# Fitting an antibody Fv to ribosomal protein uL24

An arginine sits in a loop of uL24, a protein of the bacterial large ribosomal subunit, with lysines and small hydrophobic residues nearby. This site is the target of an antibody Fv. All structures and binding outcomes here are computed, not measured.

Target sequence: MKIKKGDNVIVIAGKDRGKTGKVEKVFTKTDMVLVEGVNVITKHQKNRRSGSQGQVVKKAAPVHVSNVALSEGGKPVRVGYKQEGEKKARVSRKSGKTI

Starting Fv: VH: EVQLVESGGGLVQPGGSLRLSCAASGYTRSYYFMNWVRQAPGKGLEWVGDISNIGGTTNYNQNFKDRFTISRDKSKNTAYLQMNSLRAEDTAVYYCARLVFSPEILFTLLYWGQGTLVTVSS VL: DIQMTQSPSSLSASVGDRVTITCRASESISDSGNNFLNWFQQKPGKAPKLLIYSASSLQSGVPSRFSGSGSGTDFTLTISSLQPEDFATYYCHQSFGGSLAFGQGTKVEIK

Numbering runs sequentially along each chain, and that arginine is target R17. Binder residues are marked VH or VL. Each design is built on and compared with the template, the best design so far.

## VH L99P and VL G97Y

VH L99 grazes target R17, while VL G97 hydrogen-bonds to it through the backbone. Do VH L99P and VL G97Y strengthen binding?

No, predicted binding gets much weaker, with no reliable pose. Proline may distort its loop, or tyrosine may crowd the close approach to R17.

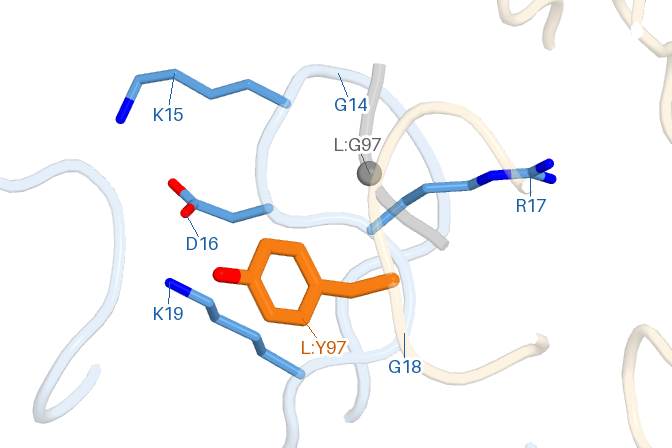
VL G97Y near target G14 to K19, with the old side chain gray, the new one orange and target residues blue. Each close-up shows one of several predicted models, with close polar atoms joined by dashes; some don't hold up in repeat predictions, and the text doesn't count them.

## VL F36N

VL F36 rests against target G18. Does VL F36N weaken or strengthen binding?

It weakens predicted binding sharply, leaving the pose uncertain. Glycine exposes flat backbone, which a small polar amide probably covers less well than a ring.

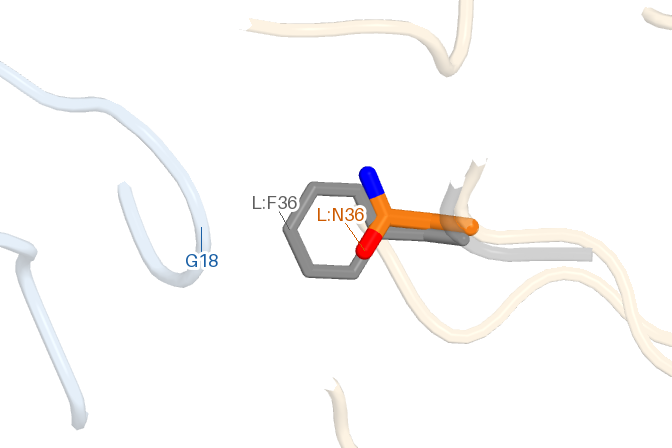
VL F36N, overlaid on the template's pose, beside target G18.

## VH S102D, VL G97D and VL L100V

VH S102 brushes target P76, VL G97 hydrogen-bonds to R17, and VL L100 skims R17. Which binds more strongly, the template or a design with VH S102D, VL G97D and VL L100V?

The template, by a wide predicted margin. The variant has no dependable pose. A second loss involving VL G97 suggests that position lacks room for a side chain, though neither design isolates it.

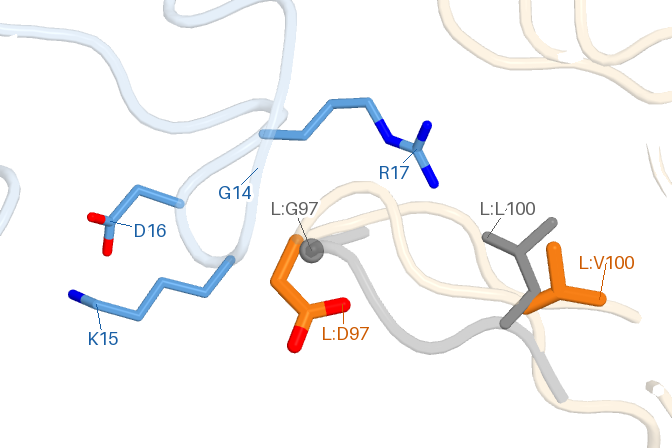
VL G97D and L100V, overlaid on the template's pose, near target G14 to R17.

## VL F36Y

With VL F36Y adding a hydroxyl to the ring on target G18, would the Fv hold on more firmly?

No, far less firmly, the prediction says. Keeping the ring is not enough in this template, and without a trustworthy pose the reason stays unclear.

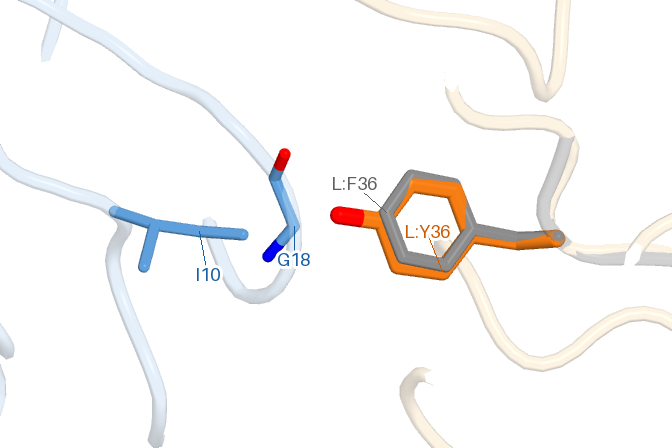
VL F36Y, overlaid on the template's pose, near target I10 and G18.

## VH F33A, VL D31Y and VL F96R

VH F33 lies against target A13 and R17, VL D31 hydrogen-bonds to T20, and VL F96 covers G18 and K19. What would you expect from VH F33A, VL D31Y and VL F96R?

Expect weaker binding. No convincing pose emerges. Two packing rings are gone, and the new arginine may be repelled by the positive site.

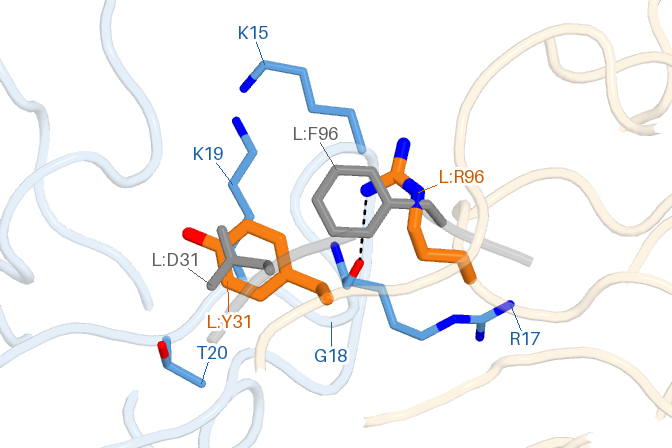
VL F96R and D31Y near target K15, R17, G18, K19 and T20.

## VH F101L

VH F101 packs against target I12 and P76. Does VH F101L strengthen binding?

Yes, predicted binding strengthens, and this becomes the template. Leucine keeps both contacts, while VH Y31 gains target A69, VH F33 gains I12 and VH T57 gains A13. The smaller hydrophobic side chain may let neighboring loops settle closer.

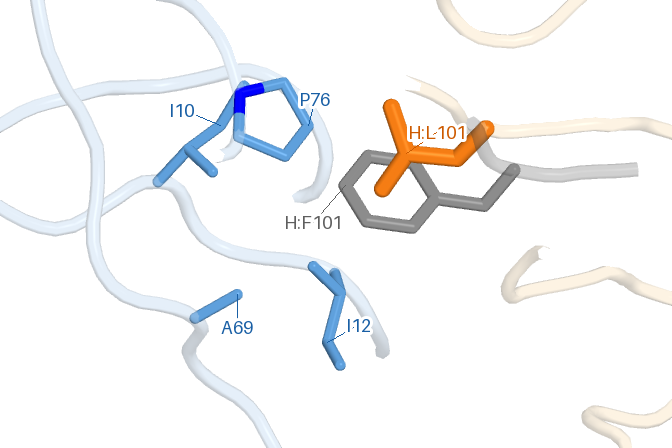
VH F101L among target I10, I12, A69 and P76.

## VH F33E and VL D31N

VH F33 now touches target I12, A13 and R17, and VL D31 hydrogen-bonds to the T20 backbone. Do VH F33E and VL D31N weaken or strengthen binding?

They strengthen it in the prediction, and both carry forward. VH E33 forms a salt bridge with R17, and VH L99 and VL L100 close in on that arginine. VL N31 only grazes G18, K19 and T20. Charge pairing is a plausible cause, although the substitutions are not tested separately.

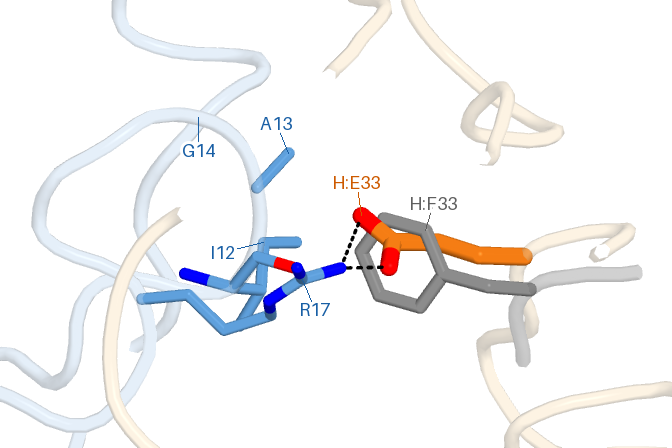
VH F33E near target I12, A13, G14 and R17.

## VH E104D, VH L106P and VL S95N

VH E104 forms a salt bridge with target R78, VH L106 rests on P76, and VL S95 brushes R17. How does a design with VH E104D, VH L106P and VL S95N rank against the template?

The template is predicted to bind far more strongly. VH D104 loses the bridge, perhaps because it is too short, and VH P106 hardly reaches P76. A new hydrogen bond from the VL N95 backbone to R17 apparently cannot compensate.

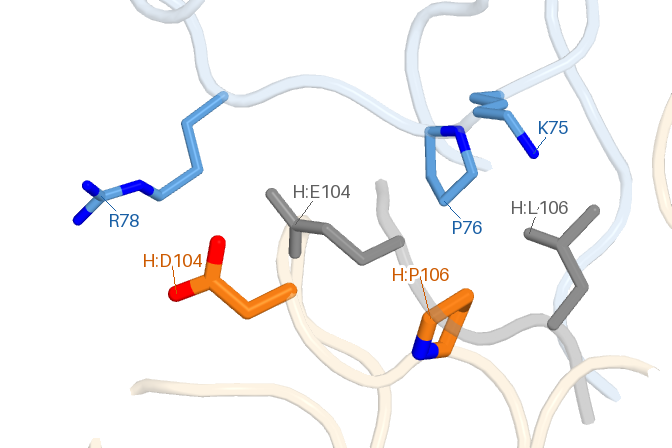
VH L106P and E104D near target K75, P76 and R78.

## VL F96Y

VL F96 covers target G18 and K19. Would VL F96Y give a firmer hold?

No, the modelled hold is about as firm as before, so the template stays. Tyrosine covers the same residues, suggesting that the ring is what counts. New hydrogen bonds from VL N31 to G18 and T20 bring no clear benefit.

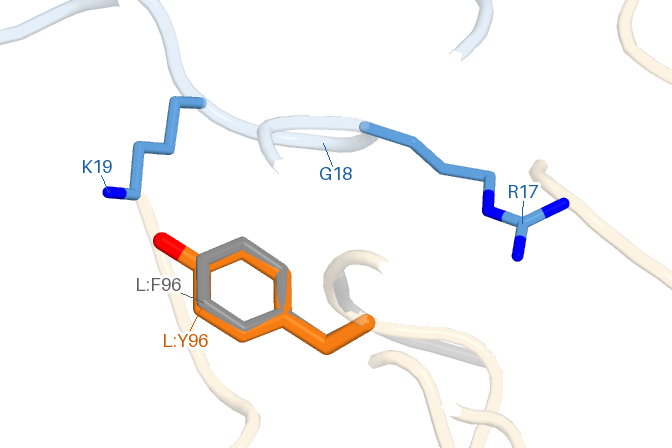
VL F96Y beside target R17, G18 and K19.

## VH Y31M and VL G98Y

VH Y31 packs on target I12 and hydrogen-bonds to its backbone, while VL G98 bonds backbone to backbone with K15. What should VH Y31M and VL G98Y do?

Expect weaker binding. VH M31 makes no lasting contact, and VL Y98 trades the hydrogen bond for packing on G14 and K15. The salt bridge from VH D50 to R17 also disappears, hinting that the loops shift.

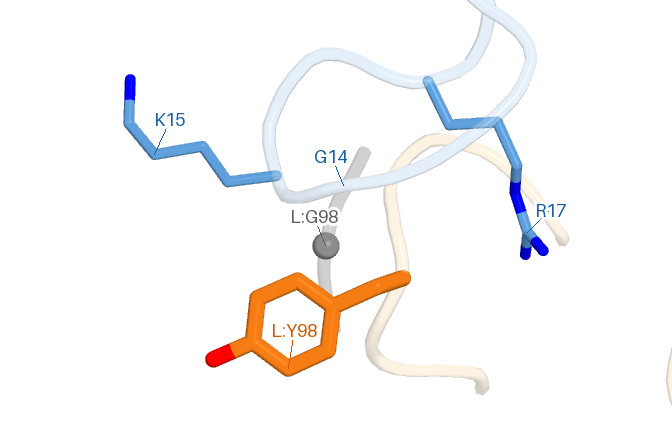
VL G98Y near target G14, K15 and R17.

## VH I54T and VL S95N

VH I54 lightly touches target I12 and S66, as VL S95 does R17. Do VH I54T and VL S95N strengthen binding?

No, computed binding gets weaker. VH T54 loses touch with the target, and VL N95 still only grazes R17. VH T57 also loses its hydrogen bond to N67, so isoleucine may help seat that loop.

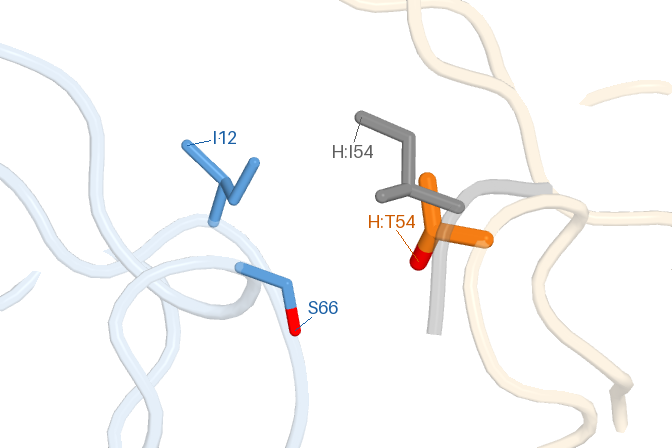
VH I54T near target I12 and S66.

## VH L106Y and VL S32I

VH L106 packs on target P76, and VL S32 hydrogen-bonds to T20. Do VH L106Y and VL S32I weaken or strengthen binding?

They weaken predicted binding greatly. VH Y106 reaches I10 as well as P76, but VL I32 leaves T20, and the bridge from VH E104 to R78 breaks. Added bulk and the missing serine hydroxyl could both contribute.

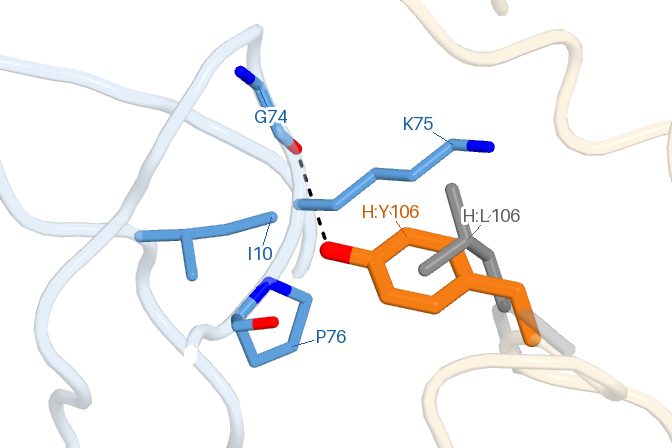
VH L106Y among target I10, G74, K75 and P76.

## VH S102R and VL S32P

VH S102 skims target P76, and VL S32 bonds to T20. Which binds more strongly, the template or a design with VH S102R and VL S32P?

The template, according to the prediction. VH R102 finds no stable partner, and VH L101 slips off P76. VL P32 merely brushes G74, so losing the T20 hydrogen bond may again be costly.

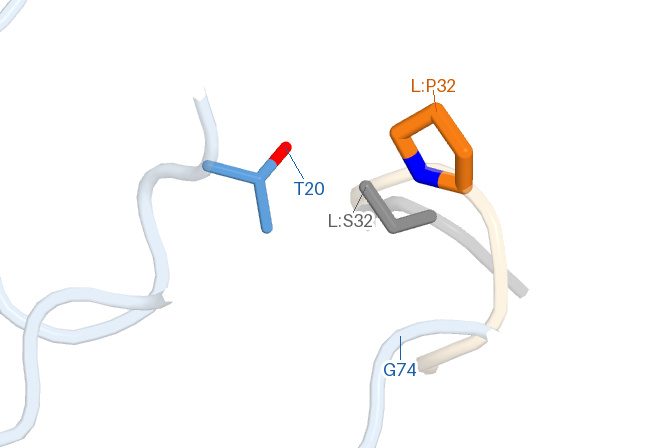
VL S32P near target T20 and G74.

## VH Y31F, VL F36Y and VL L100Q

VH Y31 packs on and hydrogen-bonds to target I12, VL F36 rests on G18, and VL L100 lies against R17. Would VH Y31F, VL F36Y and VL L100Q give a firmer hold?

Yes, the predicted hold is firmer, and all three enter the template. VH F31 packs on I12 and A69, VL Q100 stays against R17, and VL Y36 adds a hydrogen bond to the G18 backbone. VL F36Y alone was strongly unfavorable in the starting Fv, so its effect seems to depend on the surrounding residues. No single substitution can take the credit.

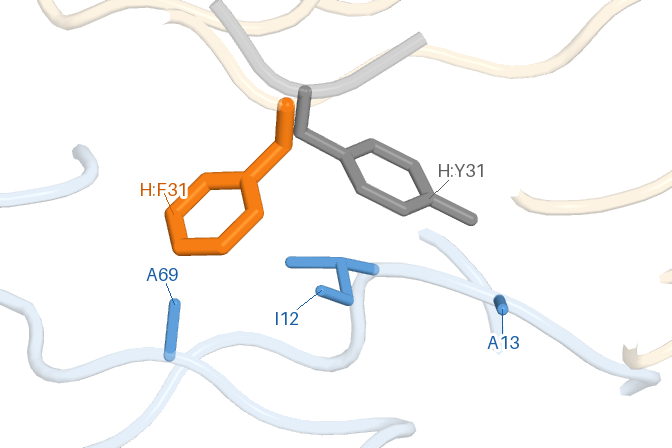
VH Y31F near target I12, A13 and A69.

## VL S99Y

VL S99 has only a glancing contact with target R17. What would you expect from VL S99Y?

Expect roughly unchanged binding, so the template stays. Tyrosine makes no persistent contact, probably because it points away from the target.

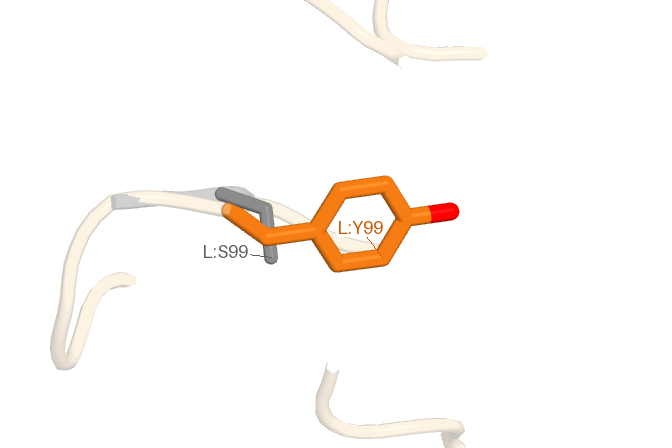
VL S99Y, with no target residue close enough to draw.

## What uL24 asks of a binder

The best design carries VH Y31F, F33E and F101L with VL D31N, F36Y and L100Q. It has a confidently modelled interface and is predicted to bind far better than the start.

Final Fv: VH: EVQLVESGGGLVQPGGSLRLSCAASGYTRSFYEMNWVRQAPGKGLEWVGDISNIGGTTNYNQNFKDRFTISRDKSKNTAYLQMNSLRAEDTAVYYCARLVLSPEILFTLLYWGQGTLVTVSS VL: DIQMTQSPSSLSASVGDRVTITCRASESISNSGNNYLNWFQQKPGKAPKLLIYSASSLQSGVPSRFSGSGSGTDFTLTISSLQPEDFATYYCHQSFGGSQAFGQGTKVEIK

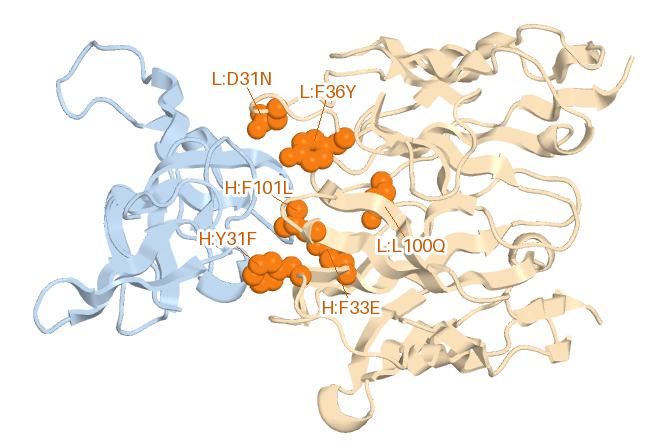
The final complex, with the target pale blue, the binder pale orange and side chains that differ from the start as orange spheres.

The predictions favor surrounding target R17 with acids at VH E33 and D50, packing from VH L99, VH F107 and VL Q100, and backbone hydrogen bonds from VL S95 and G97. Target R78 pairs with the long acidic side chain of VH E104.

Target I12, A69 and P76 suit hydrophobic partners: VH F31, L101 and L106, with leucine preferred to phenylalanine at VH 101. Target G18 and K19 take rings at VL 36 and 96, and T20 takes the small hydroxyl of VL S32.

The predictions discourage replacing VL G97, G98 or S32, shortening VH E104 or I54, and adding prolines or arginines to the contact loops. These cautions come from combined substitutions, so each remains tentative.